# A nanobody against the ribosomal protease Prp

The site on Prp, a ribosomal processing cysteine protease from Bacillota, poses a problem of mixed chemistry. Isoleucines and leucines sit among lysines and aspartates on a surface of helix, strand and loop. A binder has to cover the greasy parts without leaving polar groups cut off from both water and a partner.

Every structure and binding outcome here is computed, and none is measured.

Target sequence: MIEVIFKKNNKLIKFSSKGHANFNENGKDLICSAVSSIIIGGLNALQNKDSFVIKIKSGYVDVESLIDASEHDIIVFETIYIQLKTIEENYSKYLKVI

Starting nanobody: QVQLVETGGGLVQAGGSLRLSCAASGRTSGINRMAWFRQAPGTEREFVALITRGGKPLYADSVKGRFVISRDNDKNMAYLQMNSLKSEDTAIYYCGAFVLVLPPGISVPVDDVYWGQGTQVTVSS

Folding the sequences together gives this model.
């Protein structure tokens, strides 16, 4: 199971993703691929990158803003969230978005 | 792989000043950003200031205008000049080094973060 946590306190961002979906046991995990594409593509769209701490390891992403995020970067995270919620609707056994 | 040692903490009266130093050693060539965080008892660690390799600073709102961060890239040092200290500034101050990691297919800066042991700053009224 992949667990995603997104928190916005006013303009401060905390985002994390942890785990593996294990959706396709034949060595192809379509849920992991979709989630990774949404998260990494979104992070590549951030503009004020120095104001974030971004840690990425196998099966783990952690992002925290150090100061108030810009309107642009907030929209990036909200878009990531919406796309992940869209996947969760039909794949809740493999993805949980909080 | 990166070790960080903070110095310069101590007891100071409100309105006073302190200067913190952070010495980085080990595999320092990858250090991109250096930062100061602080933690008071019963609270979460909070961001204070950050400086990029190019010397661009970033400050928490609570310290703007009172604290100045600087660095010496050749010596792998970061400094925090703390002026007009308040009792609310009492905390353990931690130095952090953000070592750039460049995974394939990722254009955003990704960091491994290393922390020092911390130095106590106590502001008395």
């Amino acid at each position: 199971m992949i667990e995603v946590i997104f928190k916005k306190n006013n303009k401060l961002i905390k985002f994390s993703s942890k785990g593996h979906a294990n959706f396709n046991e034949n060595g192809k995990d379509l849920i992991c691929s979709a989630v990774s594409s949404i998260i990494i593509g979104g992070l590549n769209a951030l503009q004020n990158k120095d104001s974030f701490v971004i840690k990425i390891k196998s099966g783990y992403v952690d992002v925290e803003s150090l100061i108030d995020a810009s309107e642009h970067d907030i929209i990036v995270f909200e878009t990531i969230y919406i796309q992940l919620k869209t996947i969760e609707e039909n794949y809740s056994k493999y993805l949980k978005v909080i | 792989q990166v070790q960080l040692v903070e110095t310069g903490g101590g007891l100071v009266q409100a309105g006073g000043s302190l200067r913190l130093s952070c010495a980085a050693s080990g595999r320092t060539s990858g250090i991109n950003r250096m930062a100061w965080f602080r933690q008071a008892p019963g609270t979460e660690r909070e961001f204070v200031a950050l400086i990029t390799r190019g010397g661009k600073p970033l400050y928490a709102d609570s310290v703007k205008g009172r604290f100045v961060i600087s660095r010496d890239n050749d010596k792998n040092m970061a400094y925090l000049q703390m002026n007009s200290l308040k009792s609310e500034d009492t905390a353990i101050y931690y130095c952090g080094a953000f070592v750039l990691v460049l995974p394939p297919g990722i254009s955003v800066p990704v960091d491994d973060v290393y922390w020092g042991q911390g130095t106590q700053v106590t502001v008395s009224s």

Residues are numbered sequentially along each chain, without an antibody numbering scheme. In the starting model, the binder's CDR3 loop runs along the target's V53–I56 strand and reaches the helix bearing I40 and N44. CDR1 and CDR2 meet the target around D50, while framework residues F37 and F47 cover its L66–I67 loop.

Each variant changes the binder and is compared with the parent, the best design up to that point.

## 1. L58→R and G105→Q

Together, L58→R in CDR2 and G105→Q in CDR3 are computed to be strongly unfavorable. The parent's L58 rests against the target's S51 and I67, and its G105 grazes I40 and N44. The variant has no reliable bound structure. A charge on a greasy patch or added bulk beside the helix could be responsible, and both changes are dropped.

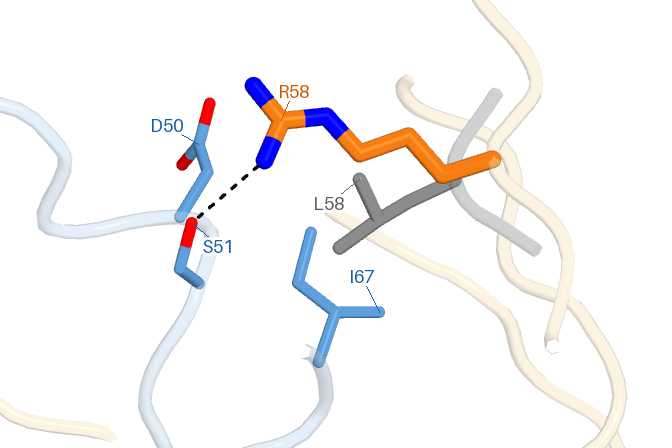
L58→R near the target's D50, S51 and I67, with the old side chain gray, the new one orange and target residues blue. Each close-up shows one of several predicted models, with close polar atoms joined by dashes; the discussion ignores those that don't recur across predictions.

## 2. R33→L

R33→L in CDR1 is expected to hurt badly and is discarded. Arginine lies against the target's D50 and hydrogen-bonds to the backbone of D50 and F52. Leucine's side chain cannot donate hydrogen bonds, which may be why no convincing complex emerges.

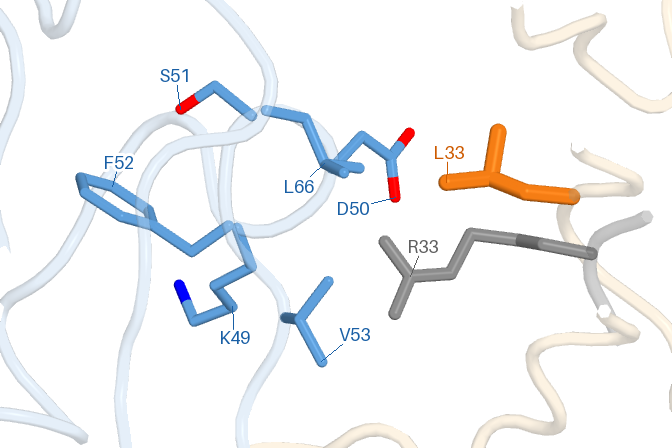
R33→L beside the target's K49–V53 stretch and L66.

## 3. I106→V

By the score, I106→V in CDR3 is superior, and it joins the parent. Isoleucine contacts the target's I40, whereas valine reaches both I40 and I56. Losing a carbon seems to let this residue settle between helix and strand while staying hydrophobic.

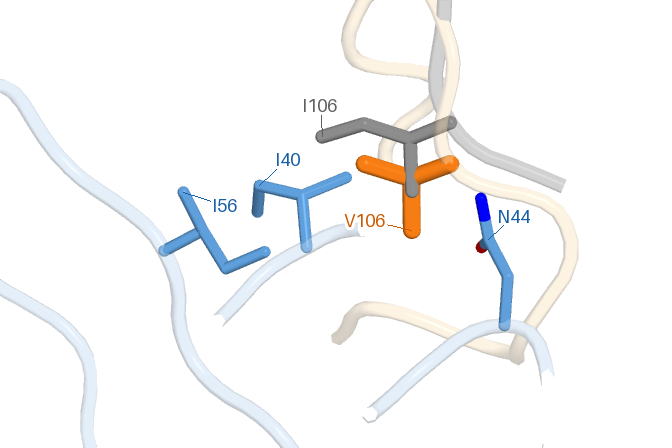
I106→V with the target's I40, N44 and I56.

## 4. L58→I

L58→I is computed to be neutral, so leucine stays. Isoleucine keeps the contacts with the target's S51 and I67 and adds D50. Either branched hydrocarbon appears adequate here.

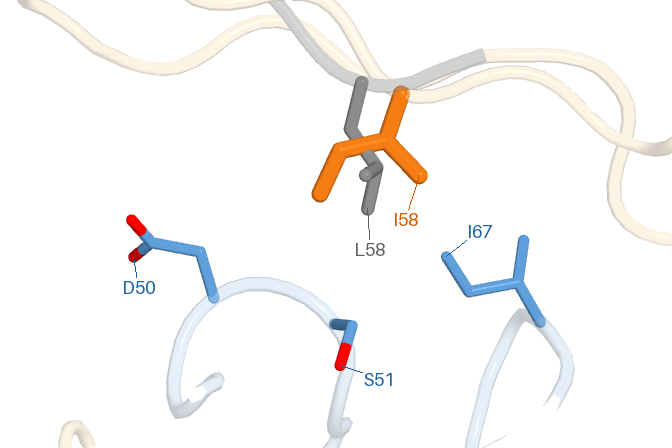
L58→I with the target's D50, S51 and I67.

## 5. R33→K and P109→D

Pairing R33→K with P109→D in CDR3 is expected to hurt, and neither is kept. Lysine only skims the target's K49, D50 and F52, losing arginine's hydrogen bonds. Proline's packing on the target's K49 gives way to an aspartate near the like charge of D50. Either could account for the decline.

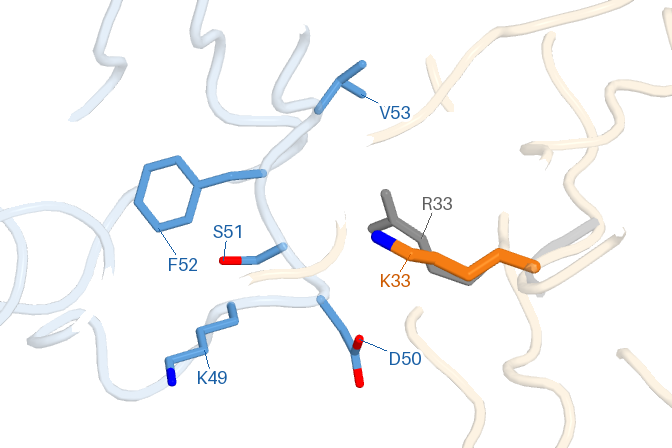
R33→K beside the target's K49–V53 stretch.

## 6. G30→S

G30→S in CDR1 leaves the score essentially level and is not adopted. Neither residue makes lasting contact with the target, so the added hydroxyl has no evident partner there.

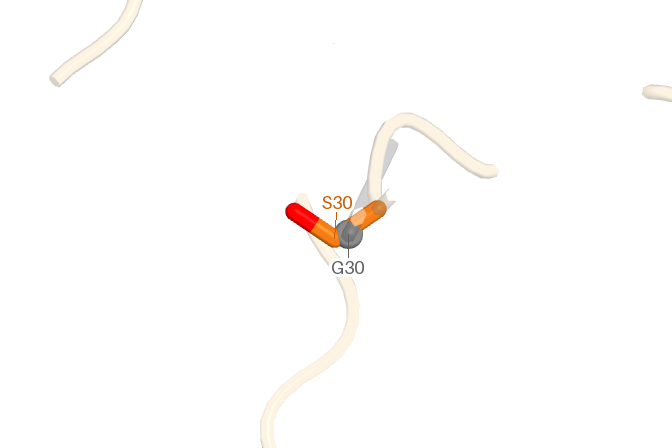
G30→S, with no target residue close enough to draw.

## 7. L58→S

The L58→S variant is far inferior by the score and is set aside. Leucine's cover over the target's S51 and I67 is gone, and no dependable binding mode is found. Since isoleucine is tolerated and the arginine-containing variant is not, this position probably needs hydrophobic bulk.

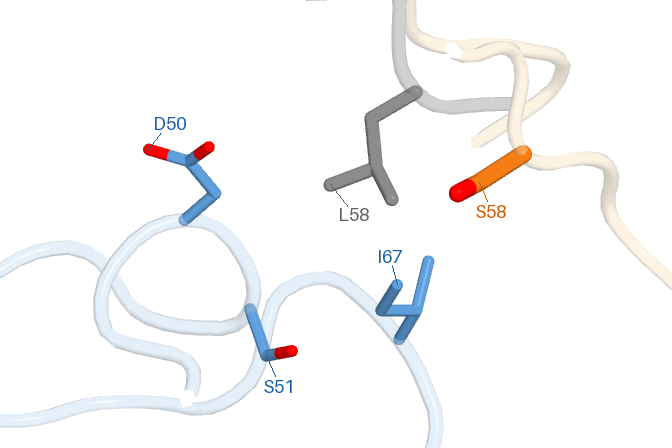
L58→S with the target's D50, S51 and I67.

## 8. G105→V and S107→G

Combining G105→V and S107→G in CDR3 is computed to be unfavorable, so the parent stands. In the current parent, both backbones hydrogen-bond to the target's N44, as does the serine hydroxyl. V105 loses steady contact and G107 only brushes N44, while the binder's V108 and P109 leave the target's K49. The loop appears to shift, though neither change can be singled out.

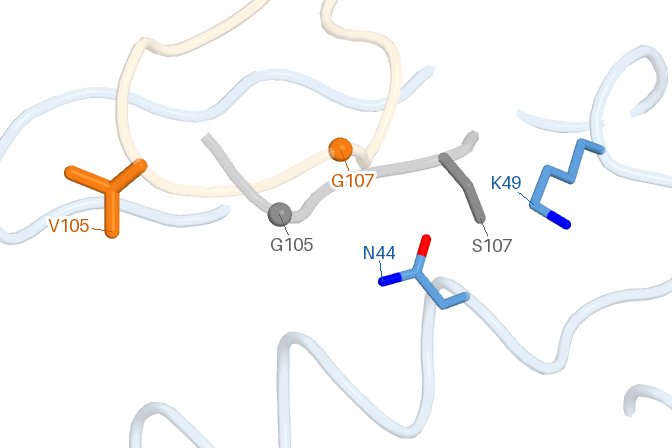
S107→G and G105→V with the target's N44 and K49.

## 9. L50→D

L50→D in the binder's CDR2 is expected to hurt severely and is rejected. The leucine only lightly touches the target's D50 and L66, yet with aspartate the complex cannot be modeled with confidence. A carboxylate between an acid and a hydrocarbon plausibly suffers both repulsion and loss of water.

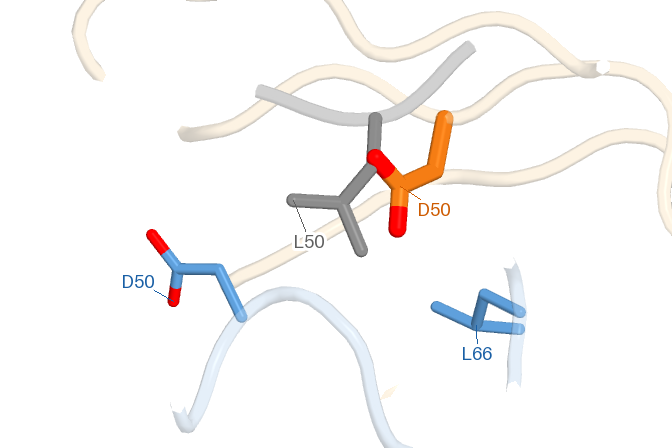
The binder's L50→D beside the target's D50 and L66.

## 10. R33→K

On its own, R33→K is inferior by the score, and arginine remains. This time lysine keeps the hydrogen bonds to the target's D50 and F52 backbone. Farther away, the binder's G105 and S107 lose their backbone bonds to N44, and V106 leaves I40. The local contacts do not explain the decline, but arginine's broad, flat tip may position the binder better than lysine or leucine can.

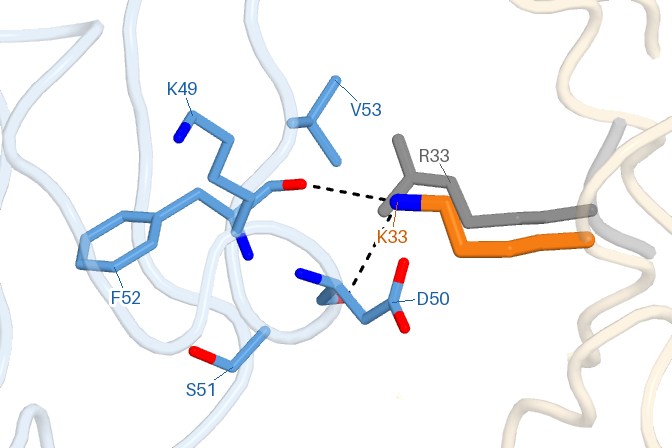
R33→K with the target's K49, D50, S51, F52 and V53.

## 11. T52→Q

T52→Q in CDR2 is expected to make little difference and is not carried forward. Both residues lie against the target's D50, and glutamine adds a hydrogen bond to it. That bond may merely replace ones made with water.

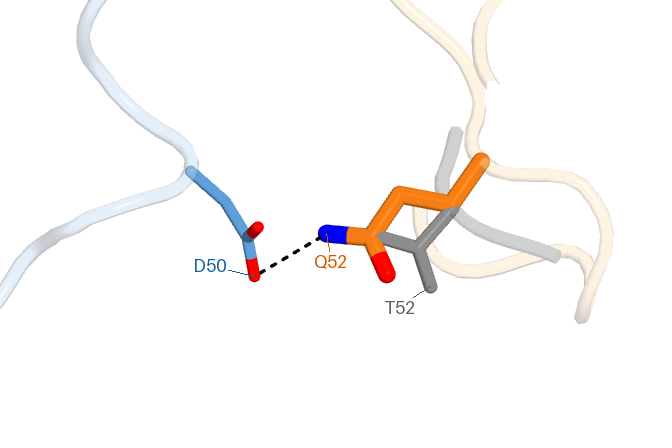
T52→Q next to the target's D50.

## 12. S107→A and V108→S

The CDR3 pair S107→A and V108→S is computed to be unfavorable and is dropped. Alanine gives up serine's hydrogen bonds to the target's N44. The new S108 bonds to N44 instead, but forfeits valine's packing against L43, K49 and I54. Moving the hydroxyl along the loop apparently cannot repay the combined losses.

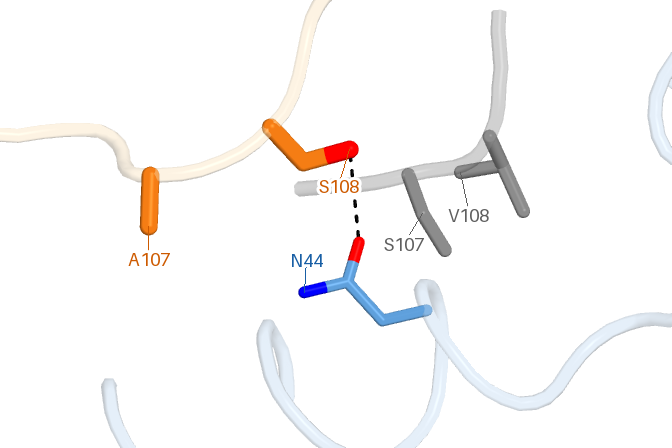
V108→S and S107→A near the target's N44, with the old binder laid onto the new pose.

## 13. D111→G

D111→G in CDR3 comes out about even by the score, leaving the parent unchanged. Both residues make a backbone-to-backbone hydrogen bond with the target's I54, which suggests that the carboxylate is dispensable.

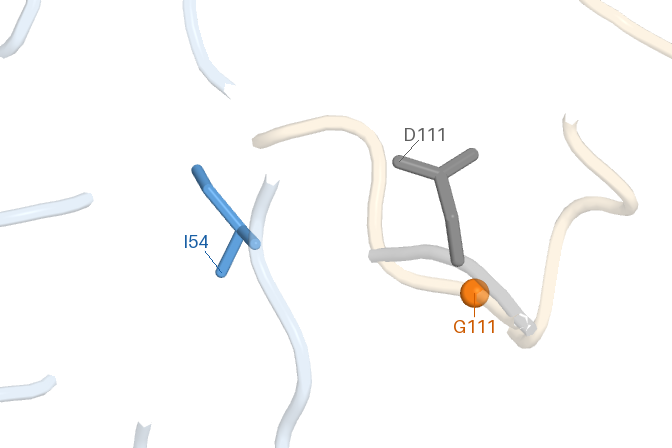
D111→G beside the target's I54.

## 14. V110→L

V110→L in CDR3 is computed to be highly unfavorable, so valine stays. Valine spans the target's I54, K55 and I56, while leucine reaches only I56. The binder's V108 also loses I54, and V106 loses I56. Valine branches next to the backbone and favors extended chains, so the longer leucine probably fits this strand poorly and displaces its neighbors.

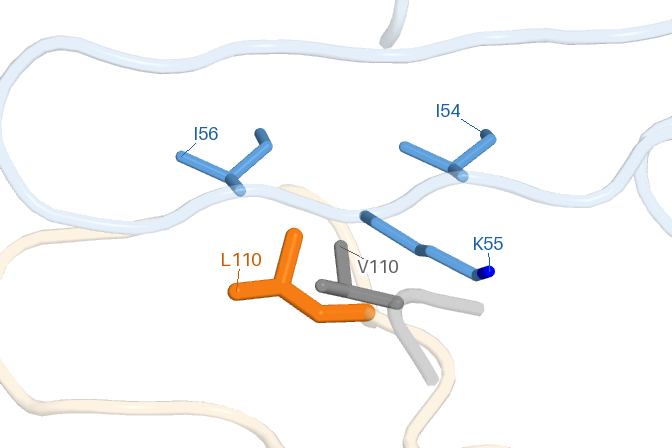
V110→L against the target's I54, K55 and I56.

## 15. L50→I and D112→L

L50→I in CDR2 with D112→L in CDR3 is expected neither to help nor to hurt, and neither is retained. Isoleucine sits more firmly on the target's L66, while L112 loses aspartate's faint contact with K57. The binder also sheds the same N44 and I40 contacts as in variant 10. Gains and losses may cancel, or those contacts may matter less than they appear to.

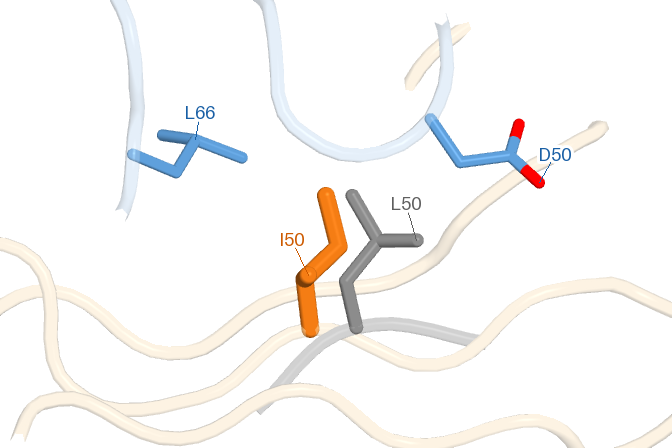
The binder's L50→I beside the target's D50 and L66.

## 16. P103→L

P103→L in CDR3 is expected to help and becomes part of the parent. Proline has no persistent target contact, but leucine reaches the target's I56. The longer side chain likely extends the hydrophobic cover that the binder's V110 already provides there.

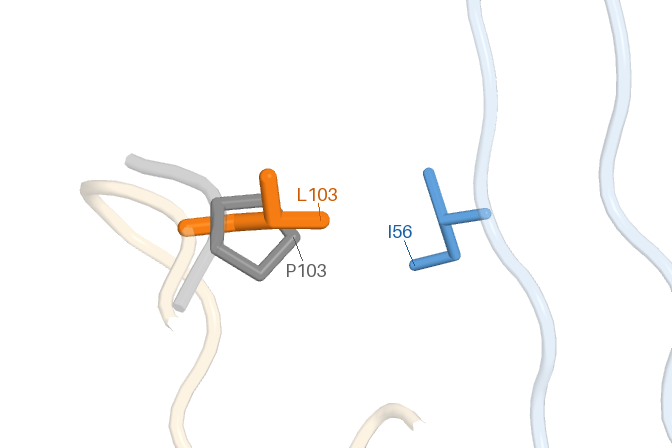
P103→L next to the target's I56.

## 17. K56→S

The computed effect of K56→S in CDR2 is negligible, and lysine is kept. Neither side chain steadily touches the target, so this charge seems unimportant to the interface.

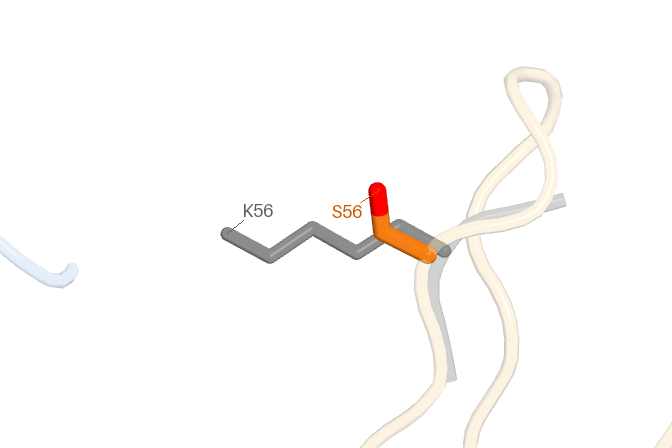
K56→S, with no target residue near enough to show.

## 18. F98→L and D111→S

The variant with F98→L and D111→S, both in CDR3, is superior by the score, and both changes are kept. Leucine takes over phenylalanine's contact with the target's V53, and serine preserves the backbone hydrogen bond to I54. The contacts do not explain the gain, and neither change is tested alone.

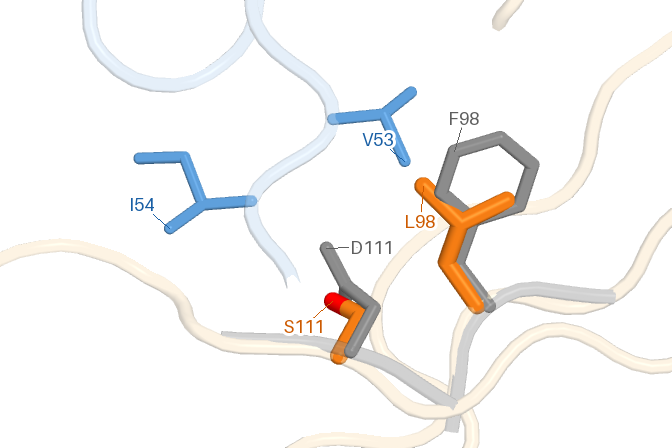
D111→S and F98→L with the target's V53 and I54.

## What Prp wants from a binder

The best design is variant 18, carrying F98→L, P103→L, I106→V and D111→S. It is far superior to the starting nanobody by the score, and its interface is modeled with confidence.

Final sequence: QVQLVETGGGLVQAGGSLRLSCAASGRTSGINRMAWFRQAPGTEREFVALITRGGKPLYADSVKGRFVISRDNDKNMAYLQMNSLKSEDTAIYYCGALVLVLLPGVSVPVSDVYWGQGTQVTVSS

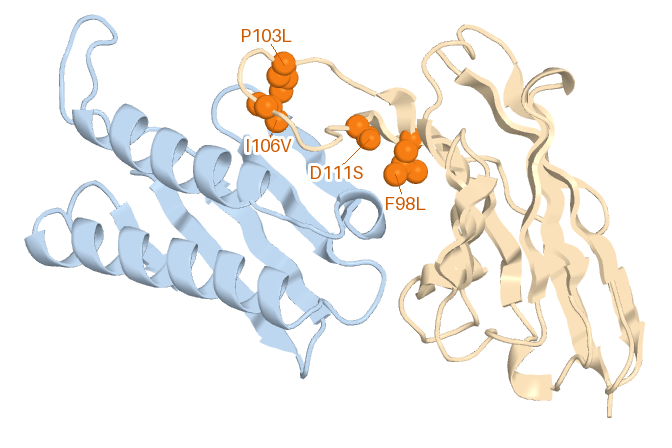
The final complex, with the target pale blue, the binder pale orange and side chains that differ from the start as orange spheres.

The predictions favor well-fitted aliphatic side chains in the binder's CDR3: V110 along the target's I54–I56 strand, V106 on I40 and L103 on I56. The binder's V108 covers L43, K49 and I54, and its L98 meets V53, though neither is tested in isolation. In CDR2, leucine or isoleucine suits position 58, over the target's I67, and appears acceptable at position 50. The untested framework residues F37 and F47 cover the same target loop.

Among polar contacts, the clearest predicted preference is for binder R33 against the target's D50 and F52 backbone. Binder G105 and S107 bond to N44 and look worth keeping, although they are only changed in pairs. Position 111 meets the target's I54 through its backbone and accepts several side chains. The final model also has an ionic pair between binder D112 and target K57, and an untested like-charge approach between binder D61 and target D68.

The predictions argue against replacing the binder's R33 with lysine or leucine, lengthening V110 to leucine, placing serine at position 58, or putting an acid at position 50, close to the target's own D50.